# Mutating an antibody Fv against a Fusobacteriaceae tetratricopeptide repeat protein

Target, a tetratricopeptide repeat protein or one domain of it: MELLEDSQNVELLRELGAILYYSKRDEEAITIYEKLLKLDSENHNFMAFLGYLHYELEEHSVAVNYFNRALDVAPDSPFIYFLLGNAHSRSGNIMEAIRSYDFAIFLDLDIYTAHLDFAKKYEDMGRKKRALQEYITAYEIDPRDKDIELKINKLKQETA

Starting Fv: VH: QVQLQESGPGLVKPSETLSLTCSVSGGSDNYDFFTWIRQPPGKGLEWVGYILNRRVIKYNPSLKSRITISVAPSKNHFSLELTSMTAADTAVYYCARHNPYHPFSFEYWGQGTLVTVSS VL: DIVMTQSPVSLPVTPGEPASISCNSSQSLLRSDGKTYLDWYLQKPGQSPKLMIYLASKRDFGVPDRFSGSGSGTDFTLKISRVEAEDVGVYYCMQSIRRPATFGPGTRVDIK

Modelled complex:
């Protein structure tokens, strides 16, 4: 009853890592995804998620390294360029952030929607400061939705 | 300053393969973005294809079956091969580098090289 | 493919007078980042094209301020406030946000 096949172990570990991330247990999620990457060392999705977990911990040079490794495997991945742009933006590397976002756009990513989706995810997770920043960025790109403005005002009050 | 120079044969026989090289001088970085563009005599400009960061290659669908773009890692240059040449392929061929901060624009252009397809 | 059109085909001008060139795209060049991705290039006689305007209205480095770009969505204009002899050539509009990148057919600006 304790033996699992390698494919089931990978699937269970991936699910555990996601649960840990959504529970704000980022360091434990990193440990799980490091195991996953050892099992599938060329998996650019595992590399990208590890980069993102480090980004959440404000470990931006580690995050950038993982995102670049993921791009070495999957070089036409606009979402990874988006994540790389986020990491550079948060570390103050403004020109590299702009470059990364422009490549994401060039590879057909809708960065307005990407920022908005992240804002909603952070809000659902209770990460209000992160949600606020993503809503602000989306609204600065396109202020078409007045409900976004209302969410910004509410989150500013809740995070003051 | 980045400078670009096209080189290759000026005359190609019908059905033969064109091979052109774009040489880059003035110091390339690790994030290179280059495009081939051609212009038939007296006519407008046609995008041929690009290479991004030595890895990502896209071709004009009208040429996709005949075209290869590549880069030589040991030299600062990249190449265009176009097979099964016809008179319709007679053009000035340009290489161009994208702006490193605005990848949608072609900021640096070579002088161009005329390729004539004639028997 | 996005079709780019231009008018007029040919534009003779007197030195010191203004000039205006129109470009139209078959689809909007506005992206989700709120920017409009239209370029203007000048090809002087015997030369390769040179970038003049990007993002519909921004002058490239070294481009004189007598050149200005405007427009939104699908309709764009390049203006030269006072044409000089060095401004002669063929002007092309271009988009590269959809592959293949496409150019307008060109507008020839000549002195006289």
């Amino acid at each position: 009853m304790e033996l699992l096949e390698d494919s089931q172990n990978v699937e269970l570990l991936r699910e555990l890592g996601a649960i840990l991330y959504y529970s704000k247990r980022d360091e434990e999620a990193i440990t799980i995804y490091e195991k996953l990457l050892k099992l599938d060392s060329e998996n650019h999705n595992f590399m990208a998620f590890l980069g993102y977990l480090h980004y959440e911990l404000e470990e931006h040079s580690v995050a950038v390294n993982y995102f670049n490794r993921a791009l070495d495997v999957a070089p036409d991945s606009p979402f990874i360029y988006f994540l790389l742009g986020n990491a550079h933006s948060r570390s103050g590397n403004i020109m590299e952030a702009i470059r990364s976002y422009d490549f994401a756009i060039f590879l057909d990513l809708d960065i307005y929607t990407a920022h908005l989706d992240f804002a909603k995810k952070y809000e659902d997770m209770g990460r209000k400061k992160r949600a606020l920043q993503e809503y602000i960025t989306a609204y600065e790109i396109d202020p078409r939705d007045k409900d976004i403005e209302l969410k910004i005002n509410k989150l500013k009050q809740e995070t003051a | 300053q980045v400078q670009l120079q096209e080189s290759g044969p000026g005359l190609v026989k019908p059905s033969e393969t064109l091979s052109l090289t774009c040489s880059v001088s003035g110091g390339s970085d690790n994030y290179d973005f280059f495009t081939w563009i051609r212009q038939p005599p007296g006519k407008g400009l046609e995008w041929v294809g690009y290479i991004l960061n030595r890895r990502v290659i896209k071709y004009n669908p009208s040429l996709k079956s005949r075209i290869t773009i590549s880069v030589a890692p040991s030299k600062n240059h990249f190449s265009l091969e176009l097979t099964s040449m016809t008179a319709a392929d007679t053009a000035v061929y340009y290489c161009a580098r994208h702006n490193p901060y605005h990848p949608f624009s072609f900021e640096y252009w070579g002088q161009g090289t005329l390729v004539t397809v004639s028997s | 493919d996005i079709v780019m059109t231009q008018s007029p085909v040919s534009l003779p001008v007197t030195p010191g007078e203004p000039a205006s060139i129109s470009c139209n795209s078959s689809q909007s060049l506005l992206r989700s980042d709120g920017k409009t991705y239209l370029d203007w290039y000048l090809q002087k006689p015997g030369q390769s094209p040179k970038l003049m305007i990007y993002l519909a209205s921004k002058r490239d480095f070294g481009v004189p301020d007598r050149f200005s770009g405007s427009g939104s969505g699908t309709d764009f204009t390049l203006k030269i406030s006072r044409v000089e002899a060095e401004d002669v050539g063929v002007y092309y509009c271009m988009q590269s946000i959809r592959r293949p990148a496409t150019f307008g057919p060109g507008t020839r600006v000549d002195i006289k």

The site was mostly helical, with a hydrophobic patch at target F103, I105 and F106 and acidic residues such as target D72 and D108 nearby. HC and LC mark the antibody's heavy and light chains, each numbered sequentially. All structures and binding outcomes here were computed predictions, and none was measured. Each trial started from the best design so far, called the template.

## Trial 1: LC R31E

LC R31 in CDR-L1, which only grazed target I105, D108 and L109, became glutamate. The variant was inferior by the score and was dropped. It had no reliable pose, but an acid near target D108 was plausibly repelled.

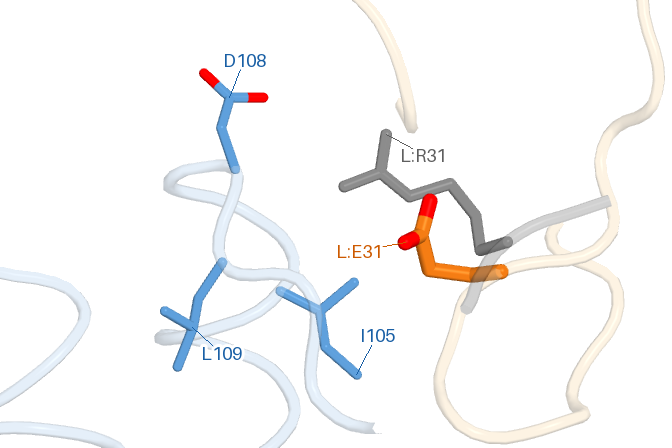
LC R31E beside target I105, D108 and L109, with the old side chain gray, the new one orange and the target residues blue. In every panel, a dashed line is a polar contact in that particular model; only those that persist from model to model count as bonds in the text.

## Trial 2: HC N30K

Lysine replaced HC N30, a CDR-H1 residue with no consistent target contact. This design was superior by the score and became the template. HC K30 formed a salt bridge with target D72, while HC R55 lost its own bridge to that residue and HC N53 settled against target P75. The longer, positive side chain probably let CDR-H1 reach the acid.

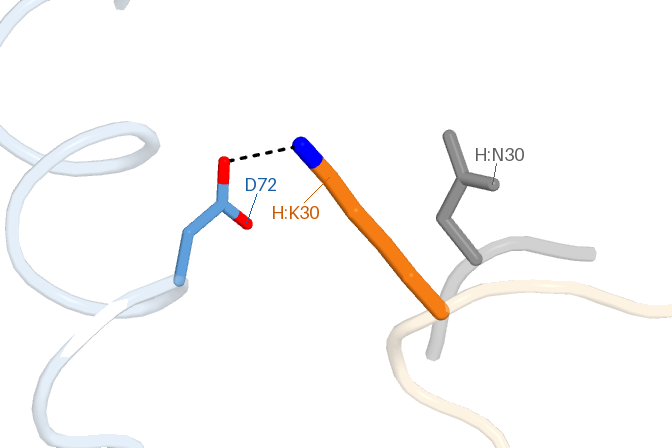
HC N30K and target D72, with the old binder laid onto the new pose.

## Trial 3: HC P103L

HC P103 in CDR-H3 rested against target D102, F103 and F106 and was mutated to leucine. By the score, the result was inferior, so proline stayed. Leucine touched the same residues, and HC N53 gained a hydrogen bond to target Y81, so the contacts did not explain the loss. Proline's rigidity may have helped shape the loop.

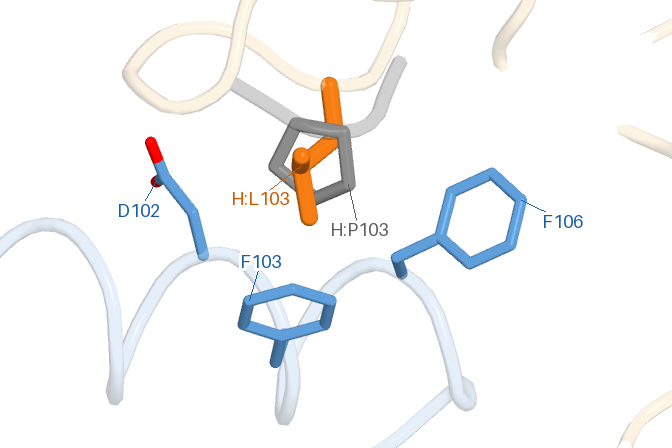
HC P103L with target D102, F103 and F106.

## Trial 4: LC Y37M

Methionine took the place of LC Y37 in CDR-L1, which lightly brushed target I105. The mutant proved inferior by the score and was set aside. It could not be placed with confidence. Given so little direct contact, the ring may have mattered as a support for neighboring loops.

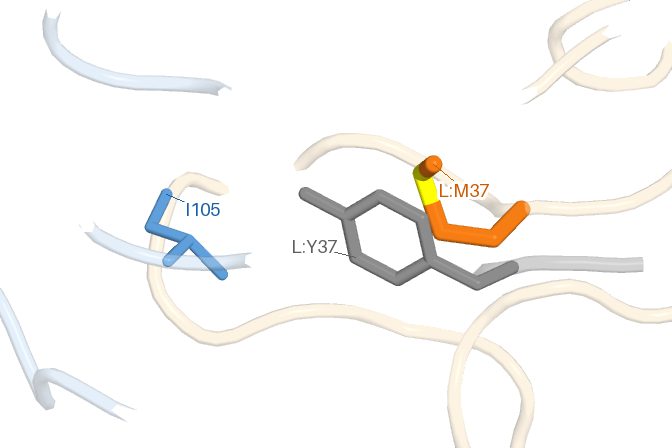
LC Y37M with target I105.

## Trial 5: HC N53S and LC R31E

Serine replaced HC N53 in CDR-H2, which lay against target P75, and glutamate replaced LC R31. In this template, that arginine leaned on target I105, hydrogen-bonded to its backbone and formed a salt bridge with target D108. The pair was far inferior by the score and was discarded. No dependable pose emerged. Charge repulsion would again fit, but the serine's share was not isolated.

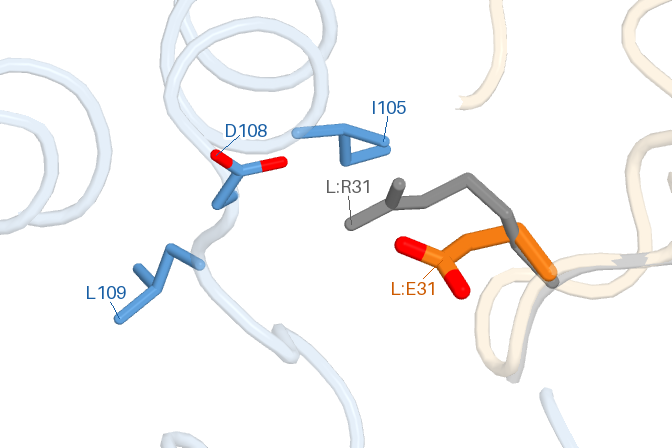
LC R31E with target I105, D108 and L109, the variant laid onto the earlier design's pose.

## Trial 6: HC N53S and HC Y101E

HC N53, next to target P75, again became serine, while HC Y101 in CDR-H3, which lay on target M95 and R99, became glutamate. The template stayed, as this variant was far inferior by the score. Its pose was uncertain, and either mutation could have removed useful packing.

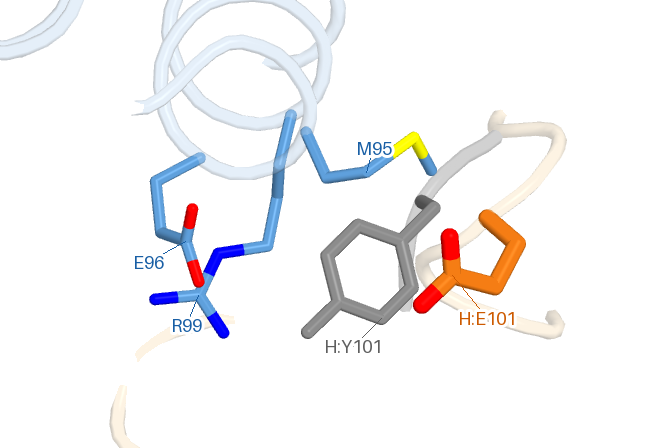
HC Y101E with target M95, E96 and R99, the variant laid onto the earlier design's pose.

## Trial 7: HC Y101D

Here HC Y101 alone was changed, trading its ring against target M95 and R99 for aspartate. The outcome was far inferior by the score, and tyrosine was kept. No trustworthy pose was found. An acid might seem a natural partner for target R99, but it probably could not replace the ring's broad contact with those long side chains.

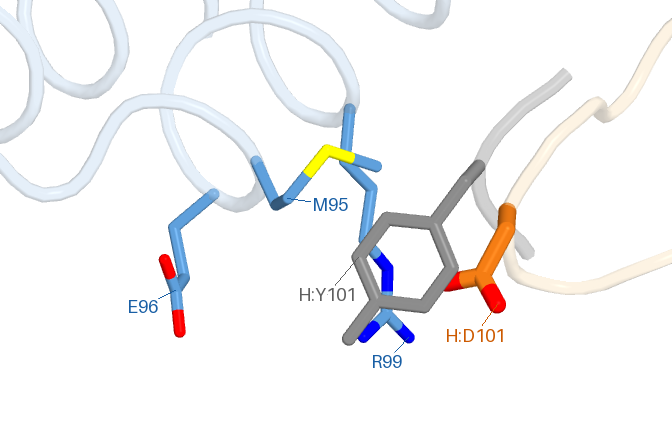
HC Y101D with target M95, E96 and R99.

## Trial 8: HC Y101E and LC D33V

Glutamate again replaced HC Y101 over target M95 and R99, and valine replaced LC D33, a CDR-L1 residue touching target I105. This combination was inferior by the score and was not retained. Its placement was unresolved. The drop was smaller than in trial 6, but the accompanying mutation differed and neither was tried alone, so valine could not be credited.

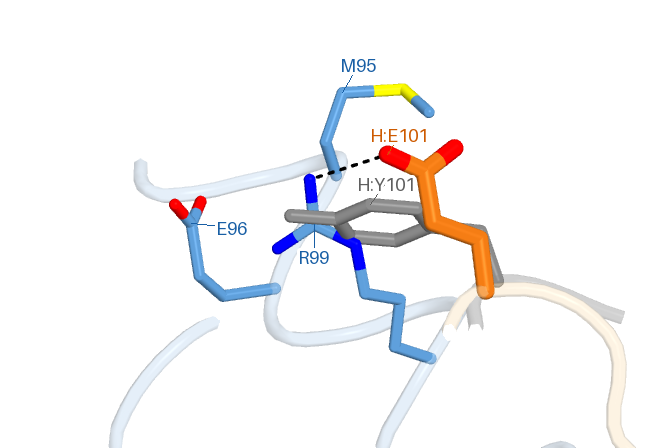
HC Y101E with target M95, E96 and R99.

## Trial 9: HC Y101T

Small, uncharged threonine was substituted for HC Y101 at its contact with target M95 and R99. Far inferior by the score, it left the template unchanged. There was no firm pose to inspect. Since a neutral residue also fared badly, loss of the large ring explained this position better than negative charge alone.

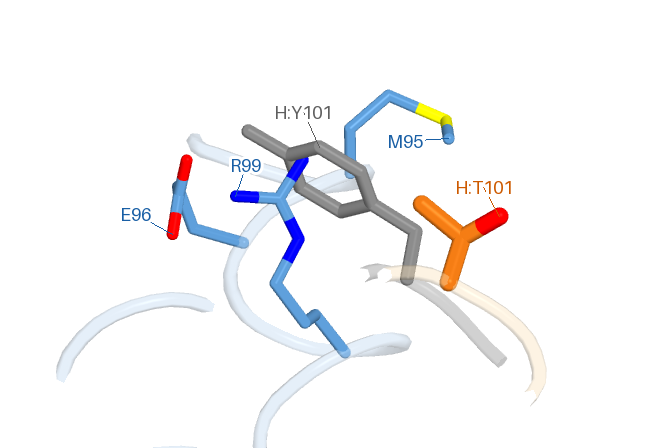
HC Y101T with target M95, E96 and R99.

## Trial 10: HC F104N

HC F104 in CDR-H3, nestled against target I105 and F106, became asparagine. The design came out far inferior by the score and was dropped. It yielded no convincing pose. A small polar amide was likely a poor cover for this hydrophobic patch.

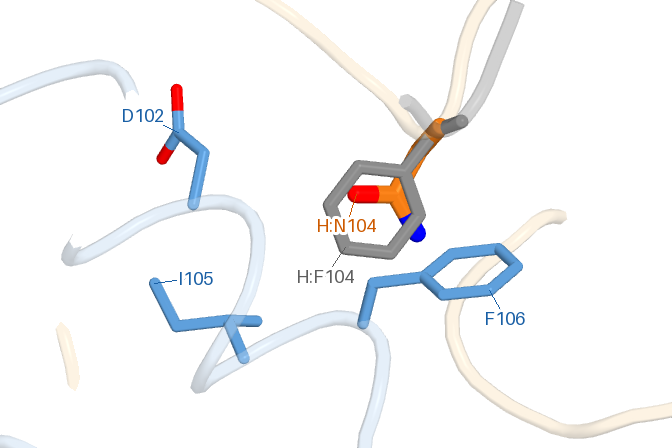
HC F104N with target D102, I105 and F106.

## Trial 11: HC R54N and HC H102Y

Asparagine replaced HC R54 in CDR-H2, which had no lasting target contact, and tyrosine replaced HC H102 in CDR-H3, which skimmed target D102. Together they were far superior by the score, and both entered the template.

Neither position gained contacts. Elsewhere, HC K30 now touched target L71 and hydrogen-bonded through its backbone to target Y81, and HC F33 met target F103. HC V56 left target P75, LC R31 lost its bridge to target D108, and LC S32 lost its hydrogen bond to target D110. An indirect effect on how the loops sat seemed possible, but neither mutation could be singled out.

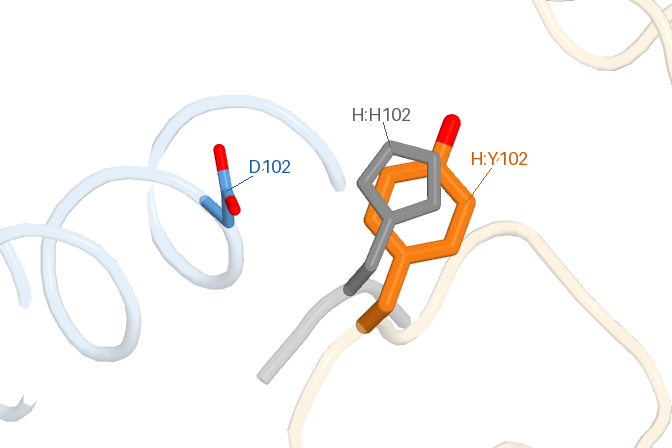
HC H102Y with target D102.

## Trial 12: HC Y31S

HC Y31 in CDR-H1, which pressed against target Y81, R99 and F103, was shortened to serine. This was far inferior by the score and was not carried forward. The pose shifted, and serine only grazed target R99 and F103. HC K30 lost its hydrogen bonds to target N68 and Y81 and its contact with target L71, although CDR-H2 gained contacts at target D72 and P75. Serine was probably too small to hold CDR-H1 in place.

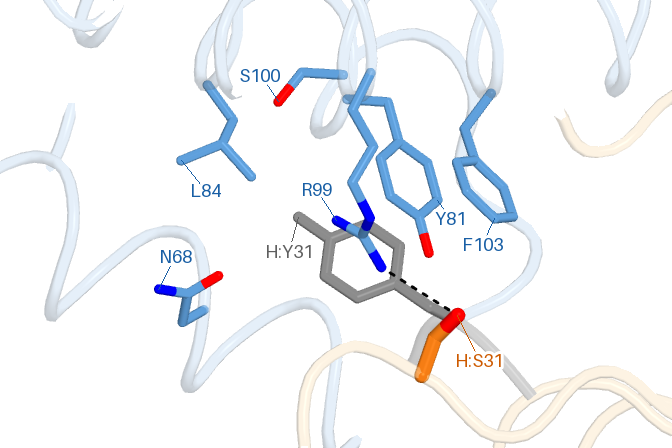
HC Y31S with target N68, Y81, L84, R99, S100 and F103.

## Trial 13: HC K30Y and HC I57V

Tyrosine replaced HC K30, which had a salt bridge to target D72, hydrogen bonds to target N68 and Y81, and contact with target L71. Valine replaced HC I57 in CDR-H2, which had no stable target contact. By the score the pair was far inferior, and the template stood. Neither new residue engaged the target steadily, and HC F33, H98 and P100 lost contacts with target L107, F106 and R99, respectively, despite some gains elsewhere. Losing lysine seemed the likelier cause, though it was not isolated.

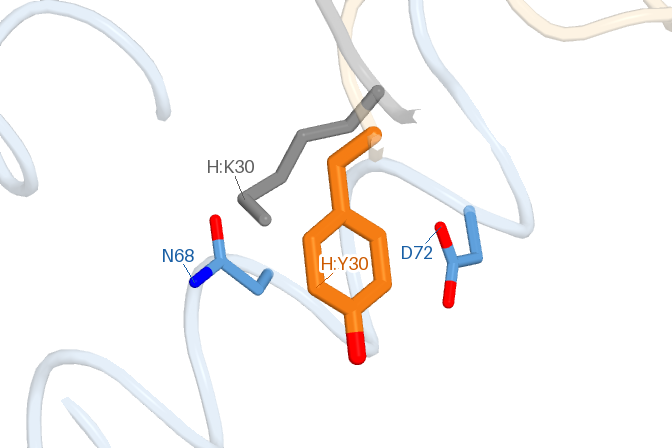
HC K30Y with target N68 and D72, the old binder laid onto the new pose.

## Trial 14: HC Y31R

Arginine replaced HC Y31 and its ring contacts with target Y81, R99 and F103. The variant was superior by the score and became the template. HC R31 formed a salt bridge with target D72, hydrogen-bonded to the side chain and backbone of target N68, and lay along target L71 and P75. HC K30 gave up its hydrogen bonds to target N68 and Y81 and its contact with target L71, and bonded to the backbone of target D72. Unlike serine, arginine apparently had the length and charge to find a new foothold.

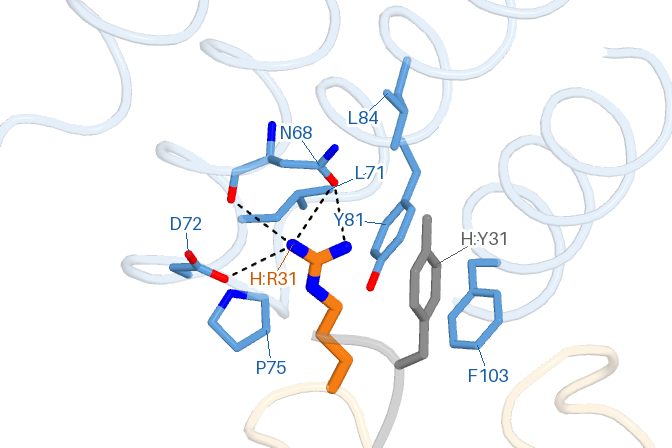
HC Y31R with target N68, L71, D72, P75, Y81, L84 and F103.

## The final design and what the predictions favored

The best design carried HC N30K, Y31R, R54N and H102Y: VH: QVQLQESGPGLVKPSETLSLTCSVSGGSDKRDFFTWIRQPPGKGLEWVGYILNNRVIKYNPSLKSRITISVAPSKNHFSLELTSMTAADTAVYYCARHNPYYPFSFEYWGQGTLVTVSS VL: DIVMTQSPVSLPVTPGEPASISCNSSQSLLRSDGKTYLDWYLQKPGQSPKLMIYLASKRDFGVPDRFSGSGSGTDFTLKISRVEAEDVGVYYCMQSIRRPATFGPGTRVDIK

It was far superior to the start by the score, and its interface was predicted with confidence.

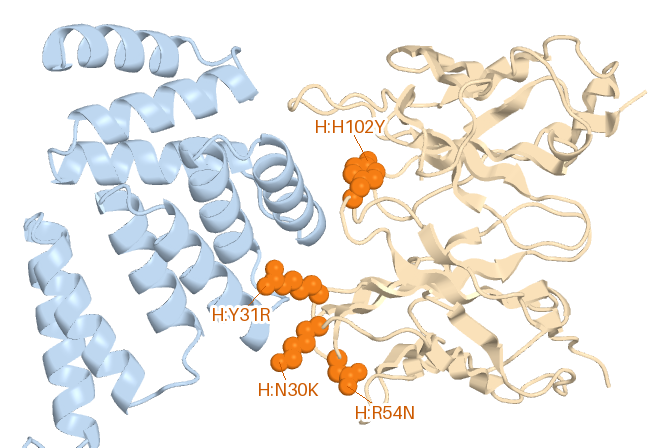
The final complex, with the target pale blue, the binder pale orange and side chains that differ from the start as orange spheres.

The predictions favored long, positive side chains at HC 30 and 31, facing target D72 and its neighbors. The modelled core used HC F33, Y50, H98, P103 and F104 to cover the hydrophobic patch around target F106. Within CDR-H3, proline was preferred at HC 103, and aromatic rings at HC 104 and at HC 101 over target R99. Salt bridges lined the edge, joining HC R55 to target D76, LC K35 to target D102, and HC K58 and LC R99 to target D108.

For predicted binding, the changes to avoid were an acid at LC 31, methionine at LC 37, leucine at HC 103, and small polar or acidic replacements for the large side chains at HC 31, 101 and 104.